# Designing a nanobody against ribosomal protein bL21

Our target was large ribosomal subunit protein bL21, from Bacteroidota.

Target sequence: MFAIVDIAGQQFKVKQNDSLFVHRLQGNPGDSVQPKVLMTSNGGSLNMNGSVQAEIMEHLQGDKVITFHKKRRKGYTKKIGHREALTKIRITSLA

Starting nanobody, numbered sequentially rather than by an antibody scheme: QVQLQESGGGLVQAGGSLRLSCAASGNTSSILVIGWYRQAPGKEREFVAAIFRRVPPQYADSVKGRFTISRDNAKNTVYLQMNSLKPEDTAVYYCASPDLGYWGQGTQVTVSS

Predicted starting complex, target first:
């Protein structure tokens, strides 16, 4: 049994008890969220009206991403490192 | 609003192929999924295939390996390539954005033995 969901503009194929890293969501660890469901499948039965529940596990920062900013001024290149704000969620149920 | 228009249906011999098209217009940036559904006379509408933005397409078991869904984003068009057609594939085929509630008018596919 799986679902395809849209979370923060990204799509994921998920099963019960999967954990995902998504863009930072509002809420606290322990809060429930309901991703937008695009499809569910149960043993070959496909349903477009299913529901998915997930729980916020923690908020964290992802791997460092280095962005190069080349200024139009003479000769200088500036590196700016940043980390994306992420939320780890766990899929608690699919219906 | 989104409008969906199917085309490409017709009569084909068993074992043959057809390609259906689903042209989308209007506010197409809101579309997250396009699916194909079919309804044979006296039967309930059933899922055939769906295409998403970032995950692999999904297919009903009855069509896996024979049908392929694809998209041309420049034309805002989704295609259903139907190969190795069987009489059981005879139905009216609808494209839909089911999460938004938009459905096309349907195109008839008839597979003769």
């Amino acid at each position: 049994m799986f679902a395809i969901v849209d979370i923060a503009g990204q799509q994921f194929k998920v099963k019960q008890n999967d954990s995902l890293f998504v863009h930072r969501l509002q809420g606290n660890p322990g809060d429930s969220v309901q991703p937008k469901v695009l499809m569910t499948s149960n043993g070959g039965s496909l349903n477009m009206n299913g529901s998915v529940q997930a729980e916020i596990m923690e908020h964290l920062q992802g791997d460092k991403v280095i962005t190069f900013h080349k200024k139009r001024r003479k000769g200088y290149t500036k590196k700016i490192g940043h980390r994306e704000a992420l939320t780890k969620i766990r899929i608690t149920s699919l219906a | 609003q989104v409008q969906l228009q199917e085309s490409g249906g017709g009569l084909v011999q068993a074992g043959g192929s057809l390609r259906l098209s689903c042209a989308a217009s209007g506010n197409t940036s809101s579309i997250l999924v396009i699916g194909w559904y079919r309804q044979a006379p006296g039967k309930e509408r059933e899922f055939v295939a769906a295409i998403f933005r970032r995950v692999p397409p999904q297919y009903a078991d009855s069509v896996k390996g024979r049908f392929t869904i694809s998209r041309d984003n420049a034309k805002n068009t989704v295609y259903l390539q139907m190969n190795s057609l069987k009489p059981e594939d005879t139905a009216v085929y609808y494209c839909a954005s089911p999460d938004l509630g938009y459905w096309g008018q349907g195109t008839q596919v008839t597979v003769s033995s």

Every structure and outcome here came from computational prediction, and none was measured in an assay.

## 1. Arg54 to Gln, Gln58 to Tyr

Mutating the binder's Arg54 to Gln and Gln58 to Tyr, both in CDR2, likely favored complex formation. Gln54 kept a backbone hydrogen bond to target Gln11, added another to that residue's backbone, and reached Gln10. Tyr58 lay against target Phe2 and Met39, trading Ile4 for Gly44. Either mutation could have been responsible, and both entered the template, our best design so far.

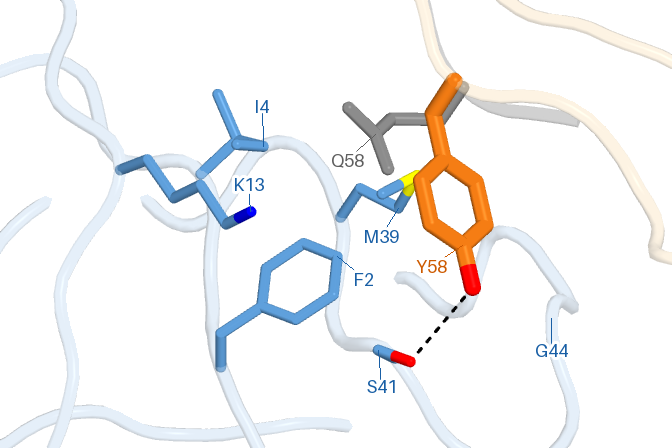
Gln58 to Tyr, old side chain gray and new orange, with target residues including Phe2, Ile4, Met39 and Gly44 in blue. Only one of the repeated predictions is pictured each time, with dashes for its possible hydrogen bonds; only those that persist from model to model count as bonds in the text.

## 2. Tyr59 to Trp

The binder with Tyr59 to Trp in CDR2 was predicted to roughly match the template. Neither ring touched the target steadily. Binder Gln54 gained a hydrogen bond to the backbone of target Gly9, without evident benefit, and the template stayed.

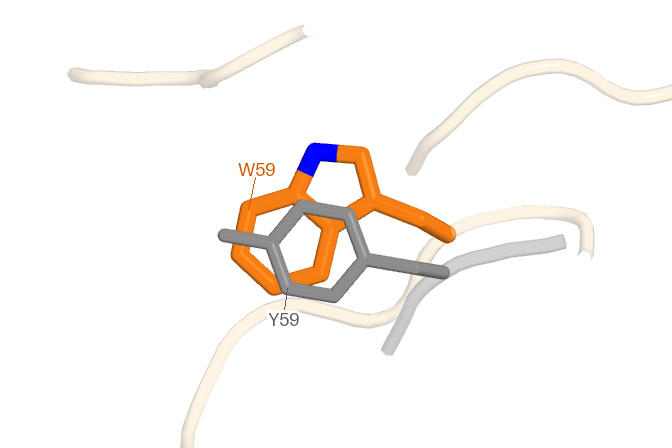
Tyr59 to Trp, with no target residue close enough to draw.

## 3. Thr28 to Val

As a variant of the template, Thr28 to Val was modelled as about equally effective. This CDR1 position made no lasting target contact either way, which may explain why its hydroxyl was dispensable. Thr28 remained.

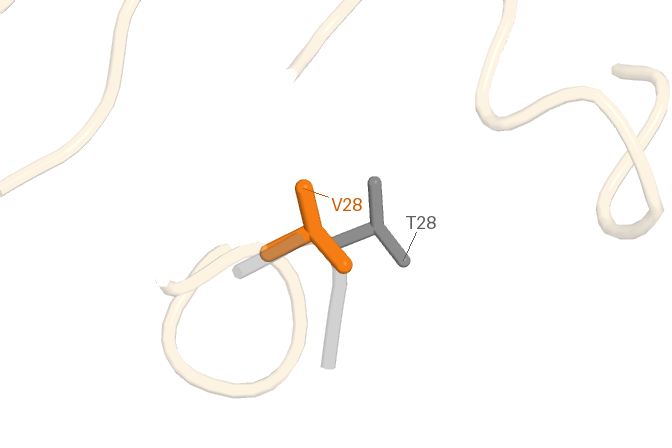
Thr28 to Val, with no target residue in drawing range.

## 4. Gln54 to Tyr, Tyr58 to Met

Together, Gln54 to Tyr and Tyr58 to Met likely disfavored complex formation strongly. Tyr54 lost target Gln10 and the extra hydrogen bond to Gln11, while Met58 met target Phe2, Ile4 and Met39. We might suspect position 54, but the mutations came as a pair, and both were dropped.

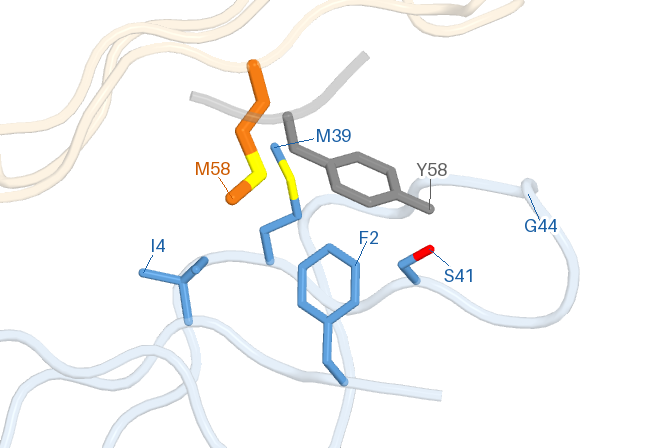
Tyr58 to Met, near target Phe2, Ile4, Met39 and Gly44.

## 5. Leu32 to His, Pro98 to Tyr

The binder with Leu32 to His in CDR1 and Pro98 to Tyr in CDR3 was predicted to underperform the template. Leucine had rested against target Asp6, Lys36 and Leu38; histidine hydrogen-bonded to Lys36 but packed only against Leu38. Position 98 switched from target Leu46 to Met48. Perhaps the new bond could not repay the lost packing. Neither mutation was kept.

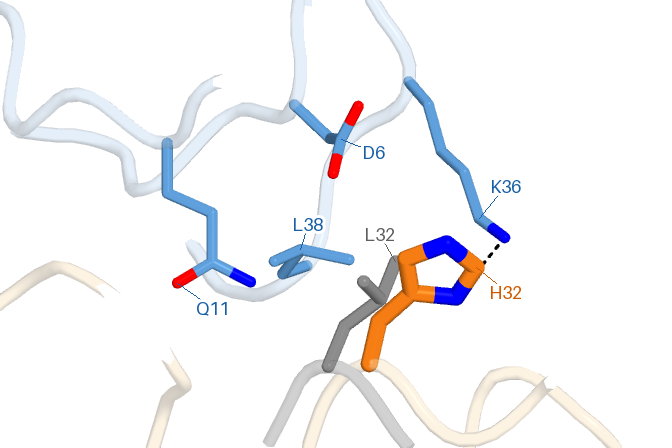
Leu32 to His, among target Asp6, Gln11, Lys36 and Leu38.

## 6. Leu32 to Val, Arg53 to Pro

The variant with Leu32 to Val and, in CDR2, Arg53 to Pro was a far weaker binder in the prediction, and was discarded. Both positions lost their backbone hydrogen bonds to target Gln11, and the shorter valine missed Asp6 and Lys36. Proline restricts the backbone and lacks an amide hydrogen, which could have contributed.

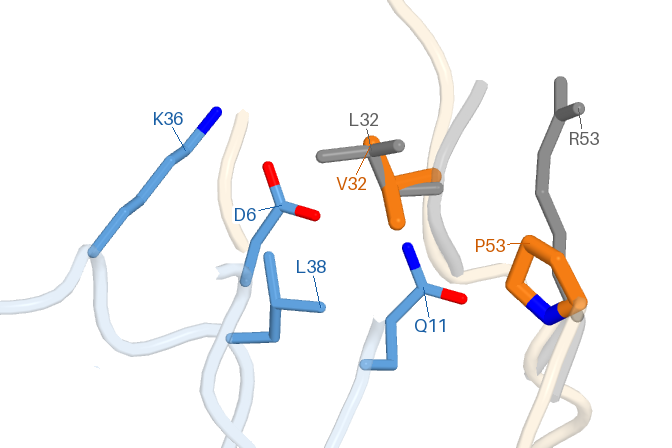
Leu32 to Val and Arg53 to Pro, with target Asp6, Gln11, Lys36 and Leu38.

## 7. Val55 to Gln

Val55 to Gln, in CDR2, likely left complex formation about unchanged. Valine had touched target Ile4, Gln11 and Phe12; glutamine kept Ile4 and hydrogen-bonded to the Gln11 backbone. Here a polar contact may have offset lost packing. The template retained valine.

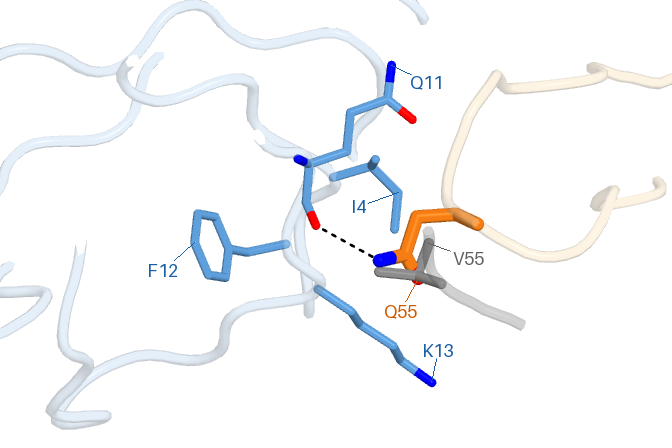
Val55 to Gln, beside target Ile4, Gln11, Phe12 and Lys13.

## 8. Phe52 to Trp

The binder with Phe52 to Trp in CDR2 was predicted to fall far below the template. Phenylalanine had nestled against the target's hydrophobic Ile4, Leu38 and Met39. With tryptophan, the binder could not be placed reliably, so crowding by the larger ring was only a guess. Phe52 stayed.

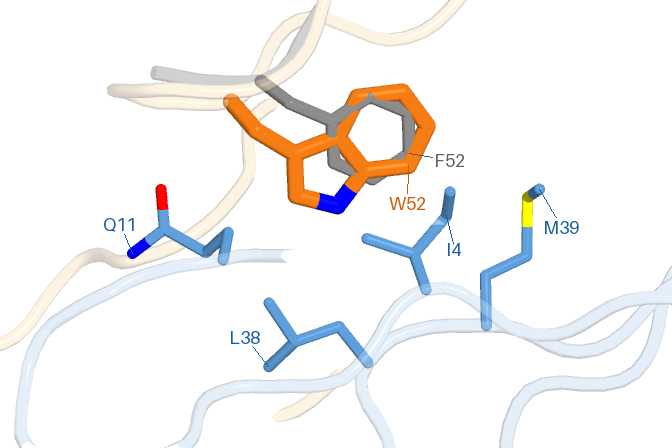
Phe52 to Trp, with target Ile4, Gln11, Leu38 and Met39.

## 9. Pro98 to Asn

As a variant of the template, Pro98 to Asn was modelled as a far stronger binder. Proline had leaned on target Leu46, whereas asparagine only grazed Met48. But the pose shifted: binder Val33 and Phe47 gained contact with Met48, and Tyr37 hydrogen-bonded to its backbone. Meanwhile, binder Val55 left target Phe12, and binder Asp99 lost its salt bridge to Lys36. Removing the rigid proline may have let the binder settle around Met48. This design became the template.

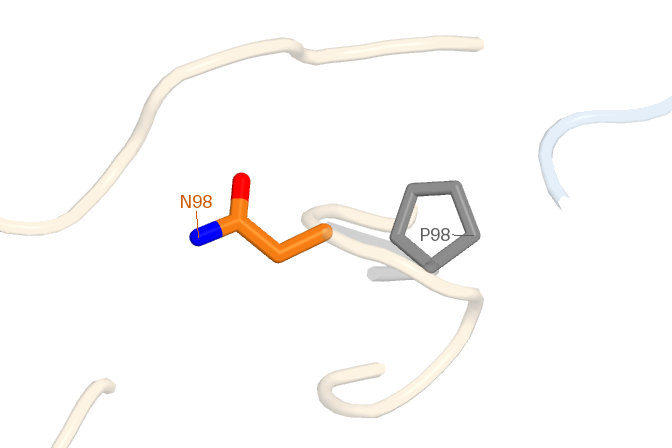
Pro98 to Asn, with the old binder overlaid on the new pose and no target residue near enough to draw.

## 10. Gly35 to Phe

Gly35 to Phe, in CDR1, likely disfavored complex formation sharply. Glycine had only brushed target Met48, and the ring now pressed against Met39 and Met48. However, Met48 lost its Val33 contact and Tyr37 hydrogen bond from the binder, suggesting that added bulk disturbed the neighbors. Glycine was retained.

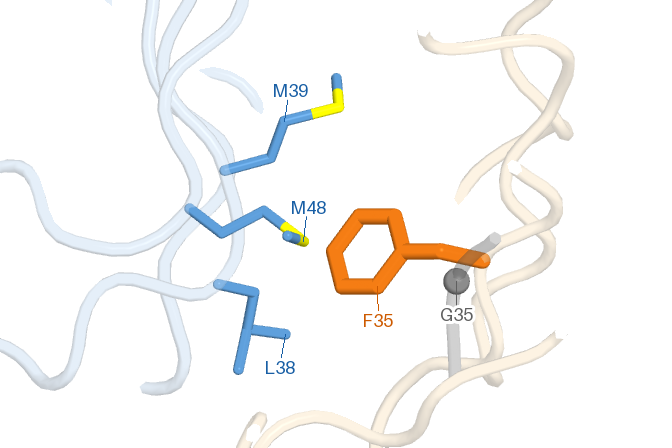
Gly35 to Phe, near target Leu38, Met39 and Met48.

## 11. Ile34 to Trp, Gln54 to His

The binder with Ile34 to Trp in CDR1 and Gln54 to His was predicted to trail the template badly. Position 34 hardly met target Met48 either way. In this template, Gln54 hydrogen-bonded to the backbones of target Gly9 and Gln11 and lay against Gln10. Histidine lost those interactions, a plausible cost. The template stood.

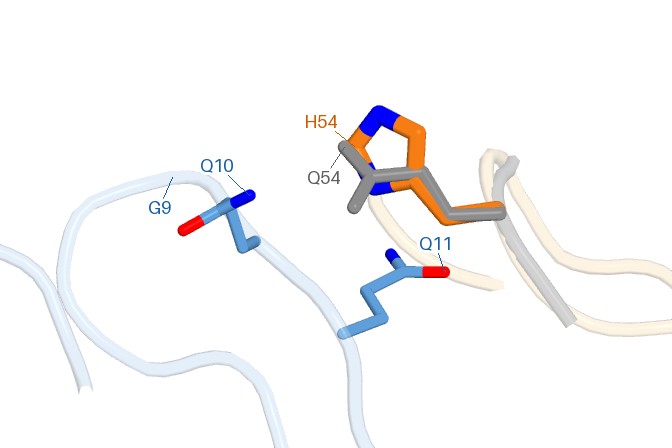
Gln54 to His, beside target Gly9, Gln10 and Gln11.

## 12. Arg53 to Tyr, Ser97 to Asp

The variant with Arg53 to Tyr and, in CDR3, Ser97 to Asp was computed to bind far more weakly, and was set aside. Tyr53 preserved the backbone bond to target Gln11. Asp97 lost serine's faint contact with target Met48, and the binder's Val33 packing and Tyr37 hydrogen bond went too. The Asp99 salt bridge returned, apparently without compensating.

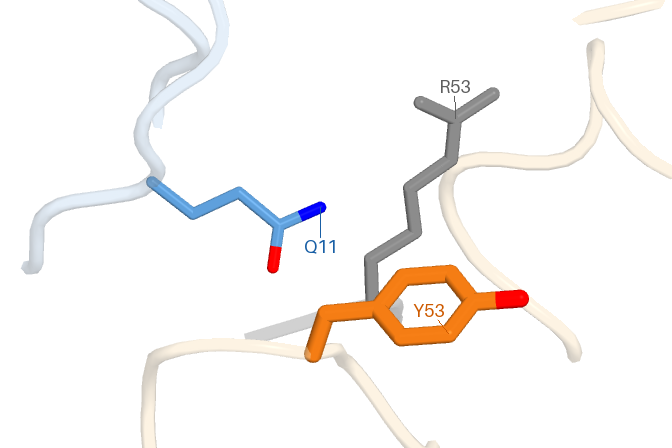
Arg53 to Tyr, next to target Gln11.

## 13. Gln54 to Tyr, Leu100 to His

Gln54 to Tyr, with Leu100 to His in CDR3, likely hindered complex formation greatly. Tyrosine again lacked glutamine's bonds to the target backbone, and histidine gave up leucine's packing against target Met48 and Asn49. Either loss could have mattered, and neither mutation went forward.

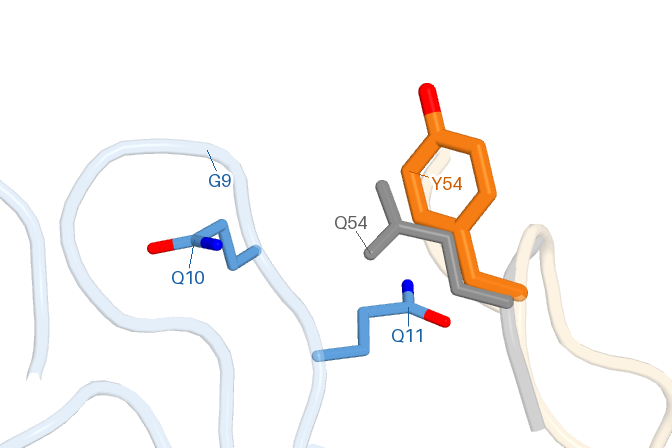
Gln54 to Tyr, with target Gly9, Gln10 and Gln11.

## 14. Ser97 to Tyr

The binder with Ser97 to Tyr was expected to perform about as well as the template. Both side chains merely skimmed target Met48, so there seemed to be room for a ring but little for it to gain. Serine stayed.

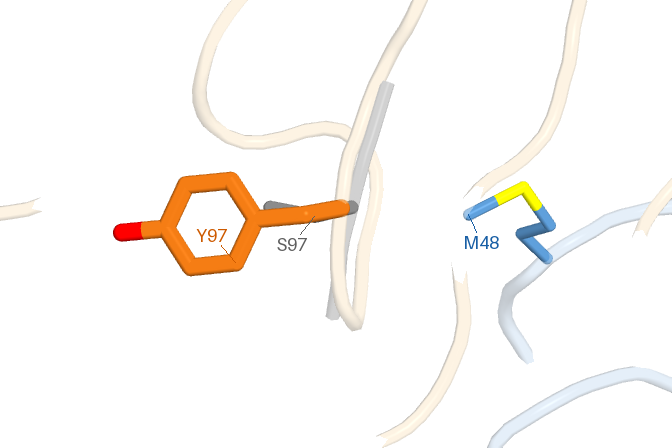
Ser97 to Tyr, near target Met48.

## 15. Gln54 to Asn, Leu100 to Phe

The variant combining Gln54 to Asn and Leu100 to Phe was modelled as a much weaker binder, and was dropped. Asparagine, one methylene shorter, missed target Gln10 and the bonds to the Gly9 and Gln11 backbones, hinting that reach mattered. Phe100 also kept target Met48 but lost Asn49.

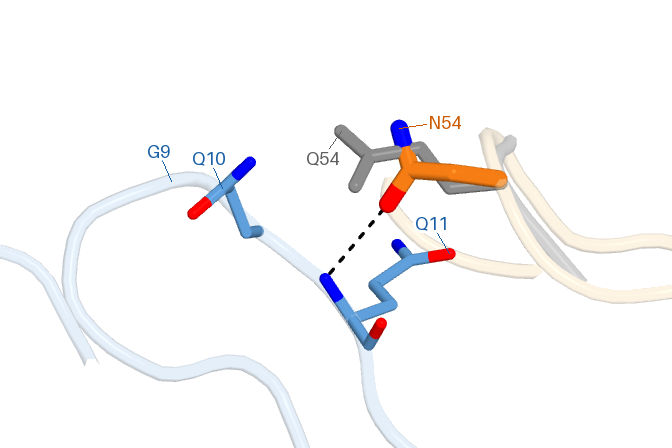
Gln54 to Asn, alongside target Gly9, Gln10 and Gln11.

## 16. Gly35 to Asp

Gly35 to Asp likely disfavored complex formation strongly. Like glycine, aspartate scarcely touched target Met48, yet binder Val33 lost its contact there, Tyr37 its hydrogen bond, and Phe47 its packing against target Met39. With phenylalanine also poorly tolerated, limited space seemed a likelier shared cause than charge. The template was unchanged.

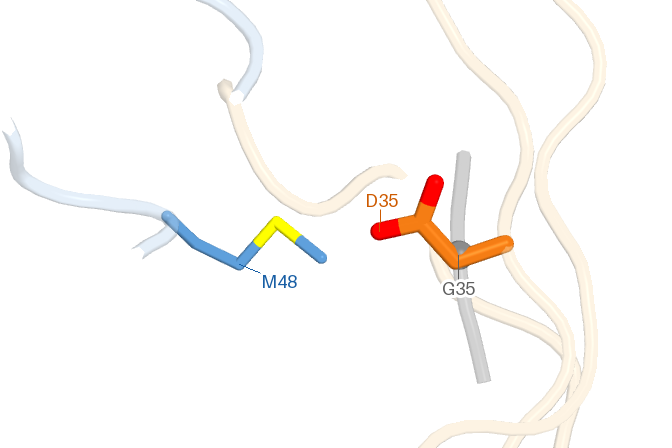
Gly35 to Asp, beside target Met48.

## 17. Gly35 to Ser, Leu100 to Pro

The binder with Gly35 to Ser and Leu100 to Pro was predicted to lag far behind the template. Ser35 still only grazed target Met48, while Pro100 lost Met48 and Asn49. The same Val33, Tyr37 and Phe47 interactions vanished as with Asp35. Even serine may have been too large, though proline confounded the comparison. Both were discarded.

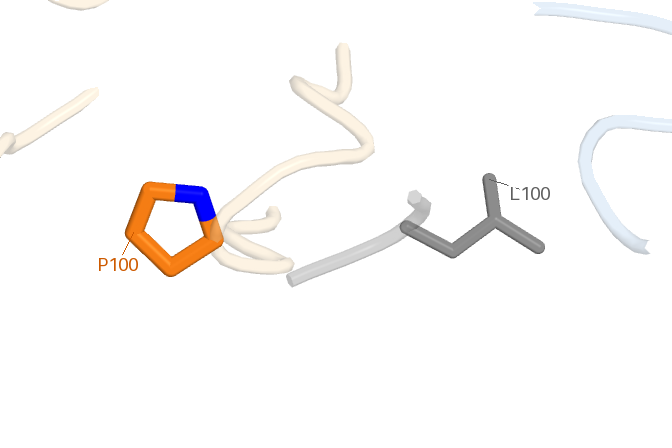
Leu100 to Pro, with the old binder overlaid on the new pose and no target residue within drawing distance.

## 18. Gln54 to Asn, Asn98 to Pro

The variant with Gln54 to Asn and Asn98 to Pro was computed to be a far weaker binder, and was not kept. This time Asn54 held both bonds to target Gln11, but still missed Gly9 and Gln10. Proline touched target Leu46 and Met48, while binder Leu32 lost its bond to Gln11. The Val33 and Tyr37 gains at Met48 also disappeared, consistent with proline undoing the earlier fit.

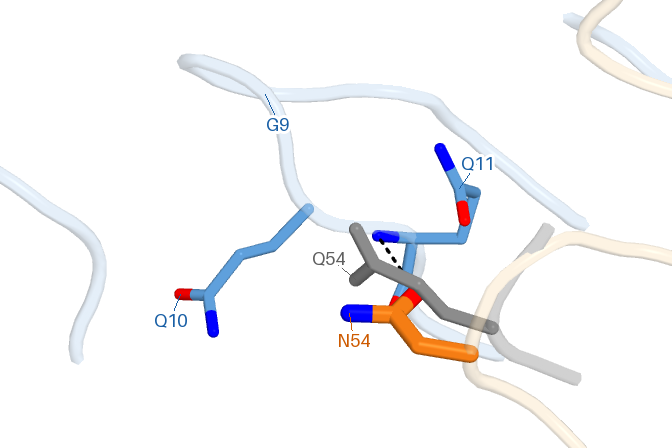
Gln54 to Asn, near target Gly9, Gln10 and Gln11.

## What the predictions favored

The best overall was design 9, predicted to bind far better than the start. It carried Arg54 to Gln, Gln58 to Tyr and Pro98 to Asn.

Final sequence: QVQLQESGGGLVQAGGSLRLSCAASGNTSSILVIGWYRQAPGKEREFVAAIFRQVPPYYADSVKGRFTISRDNAKNTVYLQMNSLKPEDTAVYYCASNDLGYWGQGTQVTVSS

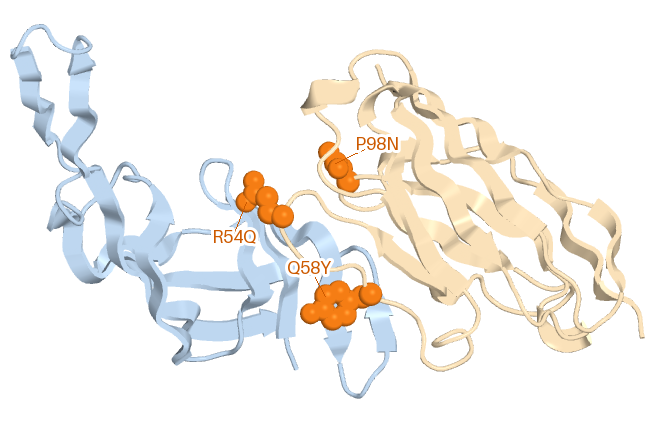
The whole final complex, target pale blue and binder pale orange, with side chains that differ from the start as orange spheres.

So what did this target want? First, the predictions favored hydrogen bonds along target Gly9 to Gln11, from the binder's backbone at 32, 53 and 54 and from glutamine's long amide side chain at 54. Every design replacing that glutamine fared far worse, although each carried a second mutation.

Second, they favored nonpolar cover for target Phe2, Ile4, Leu38 and Met39, supplied by the binder's Leu32 and aromatic Phe47, Phe52 and Tyr58. Position 55 accepted valine or glutamine.

Third, they favored surrounding target Met48 with binder Val33, Leu100 and the framework's Tyr37 and Phe47, with glycine at 35 and asparagine at 98. That arrangement appeared to matter more than a salt bridge to target Lys36.

The predictions argued against tryptophan at 52, proline at 98 and a side chain at 35, and, less certainly because the mutations were paired, against replacing the leucines at 32 and 100.